Biochemist: The target is a ThuA-like domain-containing protein from Acidobacteriota: MHSATDTFYEWPDYGQMIGAYFDGHPWHQDVRIRVEDKNHPATNRLPDSLTISDEIYQFRDWSRDRVHVLLSLDPASVDLTKDGVHRTDKDFANAWTRTYGSGRIFYTALGHDAAVWRDTRFQQHLLGGIKWAMGVQ

The starting antibody Fv is: VH: EVQLVESGGGLVKPGGSLKLSCAASGFTVNDYHMSWVRQTPEKRLEWVAMIFAGDDLTYYPDSVKGRFTISRDNAKNTLYLQMSSLRSEDTAMYYCARNKYLDSFKYWGQGTLVTVSA VL: DIQMTQSPASQSASLGESVTITCLASQTNSVFLAWYQQKPGKSPQLLIYAVDNLADGVPSRFSGSGSGTKFSFKISSLQAEDFVSYYCQQKYRMIITFGGGTKLEIK

The two are predicted to dock like this:
């Protein structure tokens, strides 16, 4: 689920705004997710790591160097040799923030399975990220 | 070609202040996470500050938090480390570094020496 | 607070031998682990990231492995230029920590 921003249809394409282009979802399974920043509103109520079952996205033209990563996949919890895995750096982010122009961007790739939406951990993640993007927190 | 050149090191008394600079070329400083890493006389490496790409968000270890401030000047393409309340244990070679690959440090400057001595 | 215990602090070896250096983390996220080489008078140089990925231009005689809290770095068939210092590094949450270093000396 993406936060819909008021700039996506009037500016460079969506991939430039969020800093990534979709490159498949190699894994749809239980995975381990690392919380990289426990001080951010989108993650401050989460444990240091969590297991979740979801479609796990991979991105191209994305680099950790240019965004603030909040959640990332523990690659030890998946098969990196599976068909459709293209990244070779083991760096698969699931949520991040960035500044683009004057706007705050909160992006989370989690929430593709319906059961995830009933998970209170995801609900707190999403609400915290939205509040941060809106400037409330 | 990515290059990082530190300057501003020198001798300072305990309790003093010093501002280090890191001139960057071959990339835009604001586009990448940047760090300062120091190496003590005992050859231990210690990360001391990070600033996020495109953002004023910064992080420090407890050993320097409240005494060190990382910043950048986008017009000059330069990273800074403002150090205050300096202690003898802050004596080190200070490197400017660009984060890469899961926050490892691919690009380093040559370092600038800071000596804190009475 | 995260600590990296790197061992040994020094190691003697001969040309052509293999050596293994270890880092033990008090806590880790398992994948944010890198190894550096440092020649005298120079800044550190990245050799390995993500536990076992060779950085560009790094010879294949260097390798990394490990999981959980224990990580290893191996140099196979030691060359004369390899007798320098090595450091591990990890990131846990937002804190970056280095091991204490290993000086490799020729016998």
């Amino acid at each position: 689920m993406h936060s819909a921003t008021d700039t996506f249809y009037e500016w460079p394409d969506y991939g430039q705004m969020i800093g990534a282009y979709f490159d498949g979802h190699p894994w749809h399974q239980d995975v381990r997710i690392r919380v990289e920043d426990k001080n951010h509103p989108a993650t401050n109520r989460l444990p240091d790591s969590l297991t979740i079952s979801d479609e796990i996205y991979q991105f191209r033209d994305w680099s950790r160097d240019r965004v603030h990563v909040l959640l990332s996949l523990d690659p030890a919890s998946v098969d990196l040799t599976k068909d459709g895995v293209h990244r070779t750096d083991k760096d698969f982010a699931n949520a991040w923030t960035r500044t683009y122009g004057s706007g705050r961007i909160f992006y989370t790739a989690l929430g593709h399975d319906a059961a995830v939406w009933r998970d209170t951990r995801f609900q707190q993640h999403l609400l915290g990220g939205i509040k941060w993007a809106m400037g409330v927190q | 070609e990515v290059q990082l050149v530190e300057s501003g090191g020198g001798l300072v008394k305990p309790g003093g202040s010093l501002k280090l600079s890191c001139a960057a070329s071959g990339f835009t400083v604001n586009d990448y996470h940047m760090s300062w890493v120091r190496q003590t006389p005992e050859k231990r490496l210690e990360w001391v500050a990070m600033i996020f790409a495109g953002d004023d968000l910064t992080y420090y270890p407890d050993s320097v938090k409240g005494r060190f401030t990382i910043s950048r000047d986008n017009a000059k393409n330069t990273l800074y480390l403002q150090m205050s309340s300096l202690r003898s244990e802050d004596t080190a070679m200070y490197y400017c570094a660009r984060n890469k690959y899961l926050d490892s440090f691919k690009y380093w400057g040559q370092g600038t020496l800071v000596t804190v001595s009475a | 607070d995260i600590q990296m215990t790197q061992s040994p602090a020094s190691q003697s070896a001969s040309l052509g031998e293999s050596v293994t250096i270890t880092c033990l983390a008090s806590q880790t996220n398992s994948v944010f682990l890198a190894w550096y080489q440092q020649k005298p008078g120079k800044s550190p140089q990245l050799l390995i990231y993500a536990v076992d990925n060779l950085a560009d231009g790094v010879p294949s005689r260097f390798s990394g492995s490990g999981s959980g809290t224990k990580f290893s770095f191996k140099i196979s068939s030691l060359q004369a230029e390899d007798f320098v210092s090595y450091y591990c590094q990890q990131k846990y949450r937002m804190i970056i920590t280095f091991g204490g270093g290993t000086k490799l000396e020729i016998k």

Structural biologist: All the structures and outcomes here come from computation, with nothing measured by experiment.

Biochemist: Numbering each chain sequentially, with H: for heavy, L: for light and no prefix for the target, what does H:A53->Q do?

Structural biologist: This mutant is inferior by the score. The CDR-H2 alanine rests against target R66, and with glutamine there is no reliable binding arrangement to inspect. Perhaps the site has little room for a longer side chain.

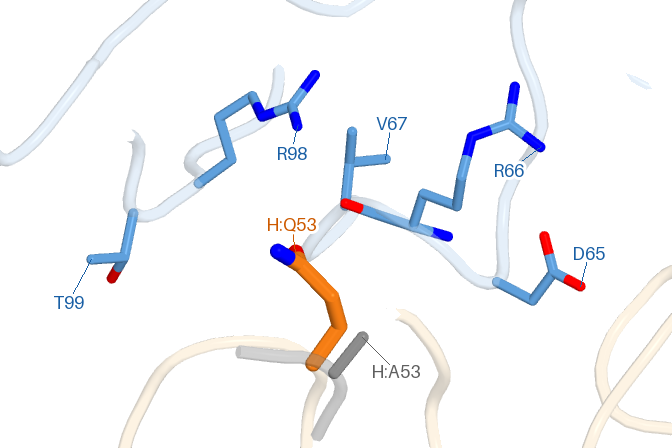
H:A53->Q near target D65, R66 and V67, with the old side chain gray, the new one orange and target residues blue. Each close-up shows one of several predicted models, with close polar atoms joined by dashes; a bond that most other predictions lack is treated as absent in the text.

Biochemist: What about L:D52->S, in CDR-L2?

Structural biologist: By the model, it is less likely to bind. The aspartate forms a salt bridge with target K90. The mutant's placement is uncertain, but neutral serine cannot supply that charge pairing, which may explain the loss.

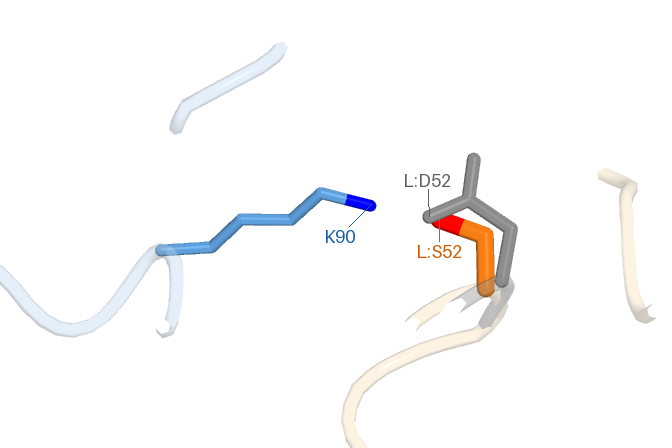
L:D52->S beside target K90, overlaid on the earlier design's pose.

Biochemist: And H:D55->S together with H:K100->R?

Structural biologist: That pair is far inferior by the score. H:D55 in CDR-H2 only grazes target T99, while H:K100 in CDR-H3 makes a salt bridge with D65. Arginine keeps the charge in a different shape, and serine removes a charge. With no dependable structure, I cannot separate their effects.

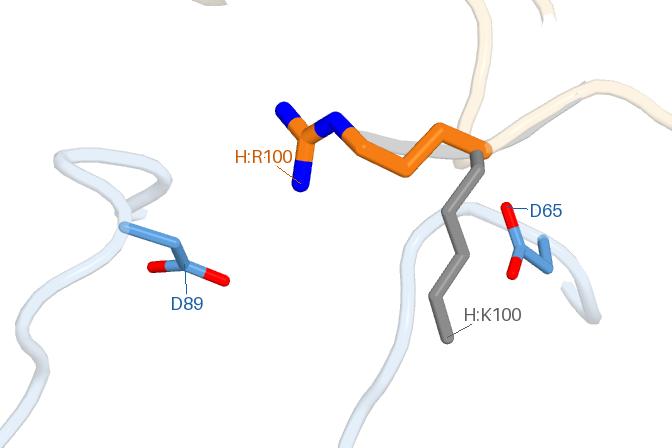
H:K100->R with target D65 and D89, overlaid on the earlier design's pose.

Biochemist: How does H:D55->N fare alone?

Structural biologist: Binding is less likely, by the model, and the new contacts are unresolved. Asparagine is about the size of aspartate but neutral, so the negative charge may matter. The faint contact with T99 does not explain it.

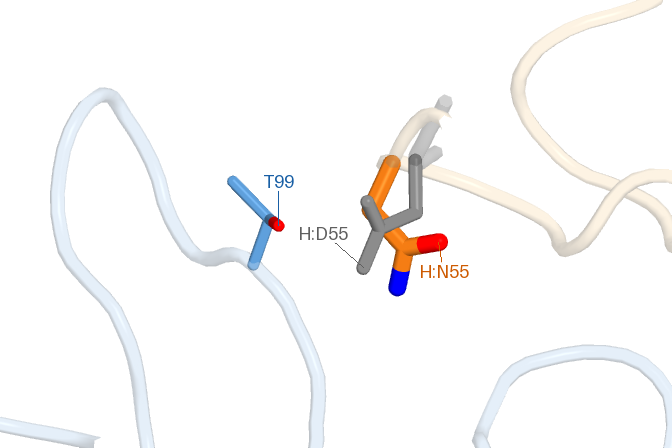
H:D55->N beside target T99.

Biochemist: What happens with H:H33->V and L:N53->D?

Structural biologist: The mutant is far less likely to bind, by the model, and has no trustworthy placement. H:H33 in CDR-H1 hydrogen-bonds to the backbone of target R64 and V67, which a valine side chain cannot do. L:N53 in CDR-L2 bonds to K90 and the T88 backbone, and aspartate lacks its amide donor. Either change could be responsible.

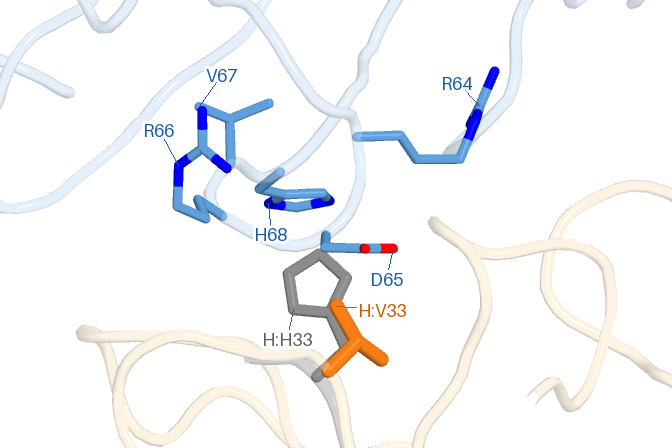
H:H33->V with target R64 through H68, overlaid on the earlier design's pose.

Biochemist: Suppose L:N53->D comes with H:K100->G instead?

Structural biologist: By the score, that is inferior to the working design. Glycine gives up the salt bridge to D65 and may loosen CDR-H3, while aspartate may disturb the bond to T88. Both are inferences, since the mutant's geometry is uncertain.

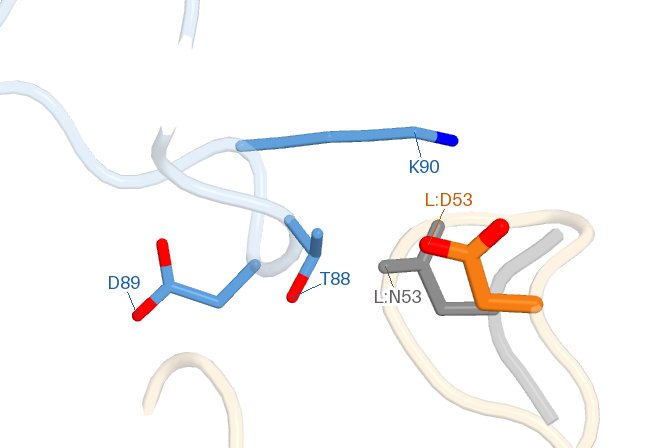
L:N53->D near target T88, D89 and K90.

Biochemist: And H:G54->D with H:K100->G?

Structural biologist: It comes out far inferior by the score, with no clear binding mode. Besides losing the lysine that pairs with D65, it adds bulk and charge where a CDR-H2 glycine skims T99. That spot may be tight, though neither change is tested alone.

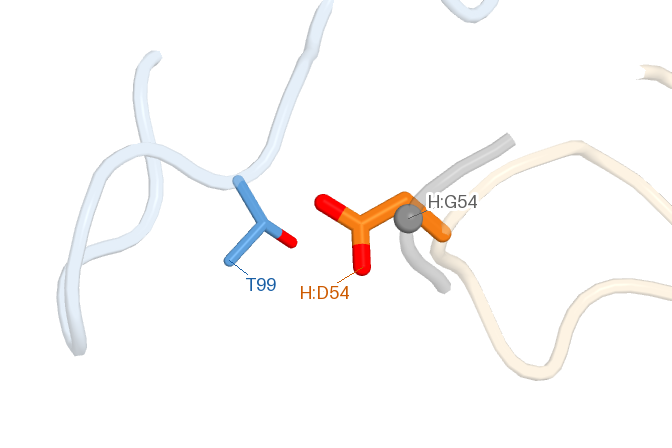
H:G54->D beside target T99.

Biochemist: What does L:N29->K do in CDR-L1?

Structural biologist: It makes binding much less likely, by the model. The asparagine lies at the edge of target R34, so lysine could bring two positive charges together. The mutant cannot be placed well enough to confirm that repulsion.

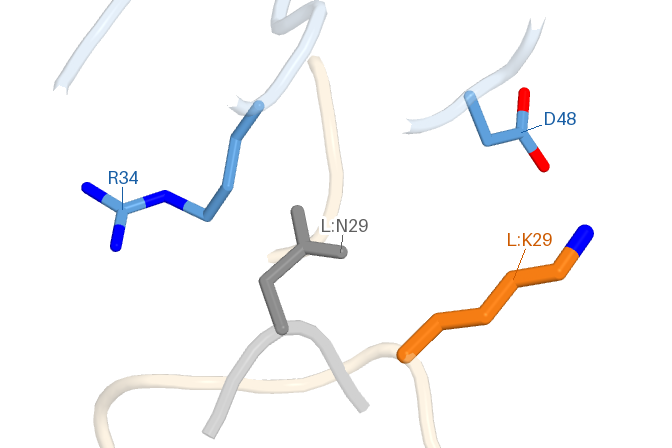
L:N29->K with target R34 and D48, overlaid on the earlier design's pose.

Biochemist: How about L:Y92->W, in CDR-L3?

Structural biologist: This mutant is superior by the score and becomes the working design. Both rings only brush target D48, and neighbouring L:R93 now sits near K38, a like charge. Those contacts do not explain the gain, although the larger ring might alter how the loop settles.

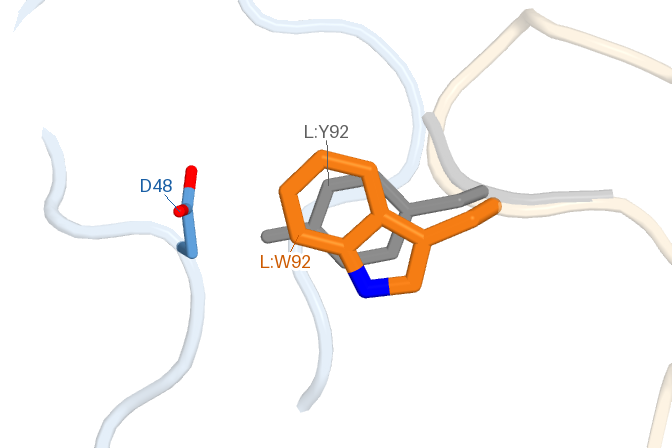
L:Y92->W beside target D48.

Biochemist: On that background, what of L:Y49->R with L:N53->E?

Structural biologist: By the model, it is far less likely to bind. Framework residue L:Y49 lies against target D89, and L:N53 hydrogen-bonds to the T88 backbone. Arginine and glutamate look complementary to D89 and K90, yet no convincing arrangement emerges. The ring's packing or the amide's bond may matter more than added charges.

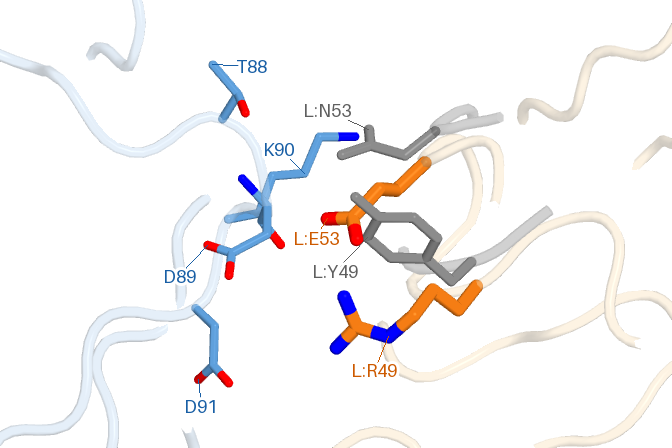
L:Y49->R and L:N53->E with target T88 through D91, overlaid on the earlier design's pose.

Biochemist: And H:D103->N, in CDR-H3?

Structural biologist: That is far inferior by the score. In the working design the aspartate makes only glancing contact with target R64, and the asparagine's position is unclear. Longer-range attraction to R64 or support for the loop could be involved, but the contact alone cannot account for so large a loss.

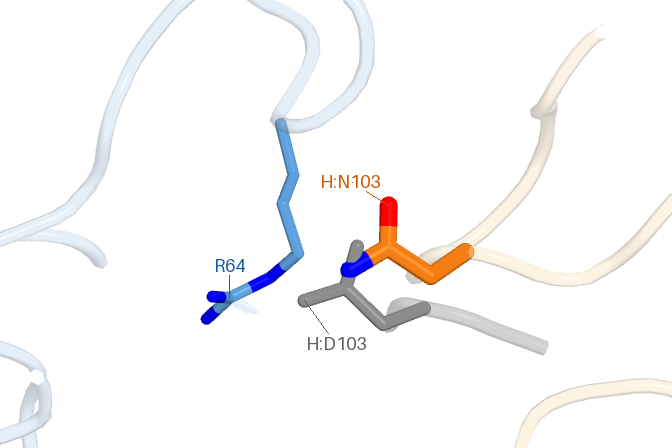
H:D103->N beside target R64.

Biochemist: What comes of H:H33->N?

Structural biologist: It is far superior by the score, and joins L:Y92->W in the working design. Asparagine keeps the hydrogen bonds to the backbone of R64, D65 and V67, and still leans on D65, though no longer on V67. Elsewhere, H:Y32 gains a hydrogen bond to R66, H:R98 a salt bridge with D65, and L:M94 packing against E36. A smaller polar side chain may let the surrounding loops seat more closely.

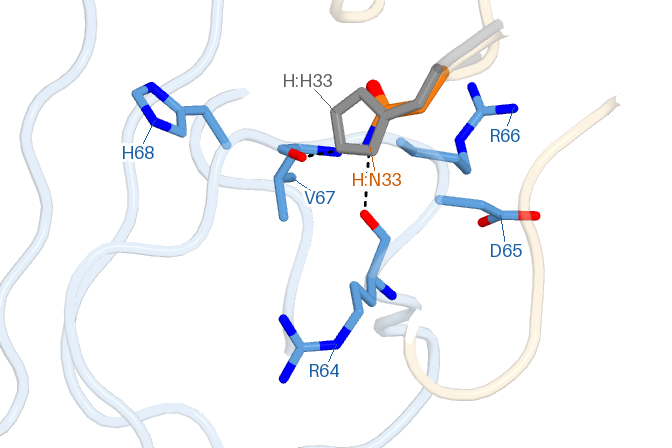
H:H33->N with target R64 through H68.

Biochemist: How do H:Y32->M and H:D55->E do together?

Structural biologist: The mutant is more likely to bind, by the model, so both changes are carried forward. In CDR-H1, methionine gives up tyrosine's hydrogen bond to R66 and only skims D65 and R66. H:D55 has no consistent contact by this stage, whereas the longer glutamate just reaches H68, T97, T99 and W132 with the same charge. These light contacts offer no clear explanation, and neither change can take the credit alone.

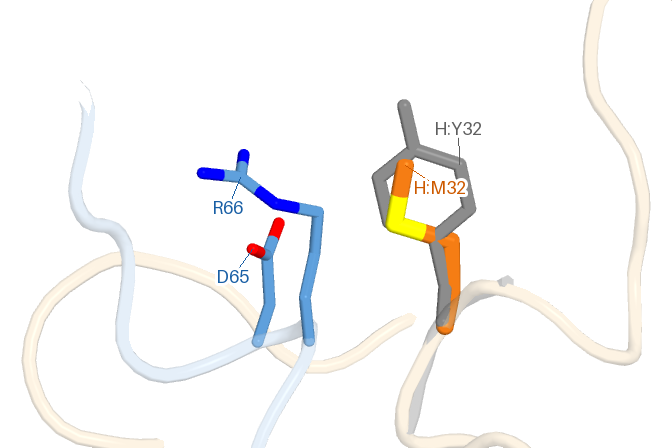
H:Y32->M near target D65 and R66.

Biochemist: What about L:N29->D?

Structural biologist: It is about level by the score, so the working design keeps asparagine, which now has no stable target contact. Aspartate settles against R34, but neighbouring L:S30 loses its hydrogen bonds to R34 and D74. The gain and loss may cancel.

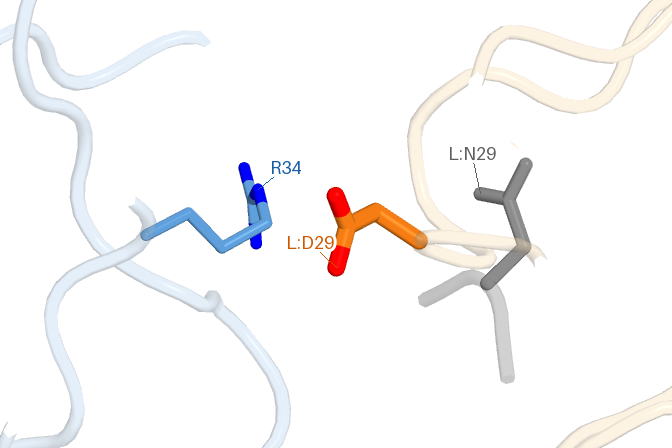
L:N29->D beside target R34.

Biochemist: And H:N33->Q with L:S30->K?

Structural biologist: Binding becomes far less likely, by the model. Glutamine keeps the contacts with D65 but loses the bonds to the R64 and V67 backbone, perhaps because its amide extends too far. Lysine trades serine's hydrogen bonds to R34 and D74 for a salt bridge with D74, and approaches the positive target R32. L:V31 also loses its packing against K90. The cost could come from either change or both.

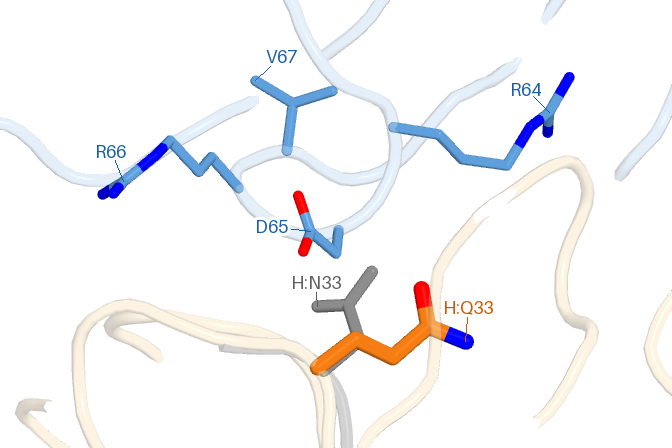
H:N33->Q with target R64 through V67.

Biochemist: Which design is best overall?

Structural biologist: The one carrying H:Y32->M, H:H33->N, H:D55->E and L:Y92->W, which is far superior to the start by the score and has a confidently predicted interface: VH: EVQLVESGGGLVKPGGSLKLSCAASGFTVNDMNMSWVRQTPEKRLEWVAMIFAGEDLTYYPDSVKGRFTISRDNAKNTLYLQMSSLRSEDTAMYYCARNKYLDSFKYWGQGTLVTVSA VL: DIQMTQSPASQSASLGESVTITCLASQTNSVFLAWYQQKPGKSPQLLIYAVDNLADGVPSRFSGSGSGTKFSFKISSLQAEDFVSYYCQQKWRMIITFGGGTKLEIK

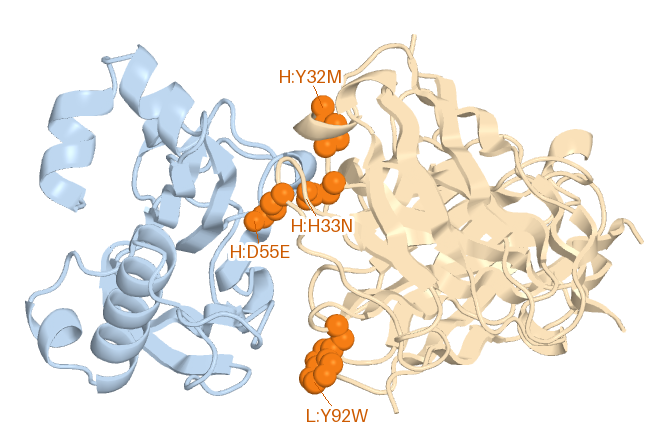
The whole final complex, with the target pale blue, the binder pale orange and side chains that differ from the start as orange spheres.

Biochemist: So what does this target want from a binder?

Structural biologist: The predictions favor a compact polar side chain at H:33, with asparagine the best tried, bonding to the backbone of target R64 and V67. Nearby, the positive H:R98 and H:K100 pair with D65, small H:A53 fits against R66, and H:F52 and H:L57 cover H68. Acidic residues are favored at H:55 and H:103, despite their sparse contacts.

On the light chain, they favor acidic L:D52 for K90, with the L:Y49 ring on D89 and the L:N53 amide at the T88 backbone. Small, polar L:S30 bonds to R34 and D74, aromatic L:F32 lies across R34, E36 and R64, and basic L:K91 and L:R93 pair with E36 and D48, respectively. Tryptophan is preferred to tyrosine at L:92.

The predictions argue against glutamine at H:53, lysine at L:29, and neutralizing H:55, H:103 or L:52. Less certainly, since the evidence comes from paired changes, they discourage valine or glutamine at H:33 and replacing H:G54, H:K100, L:S30, L:Y49 or L:N53.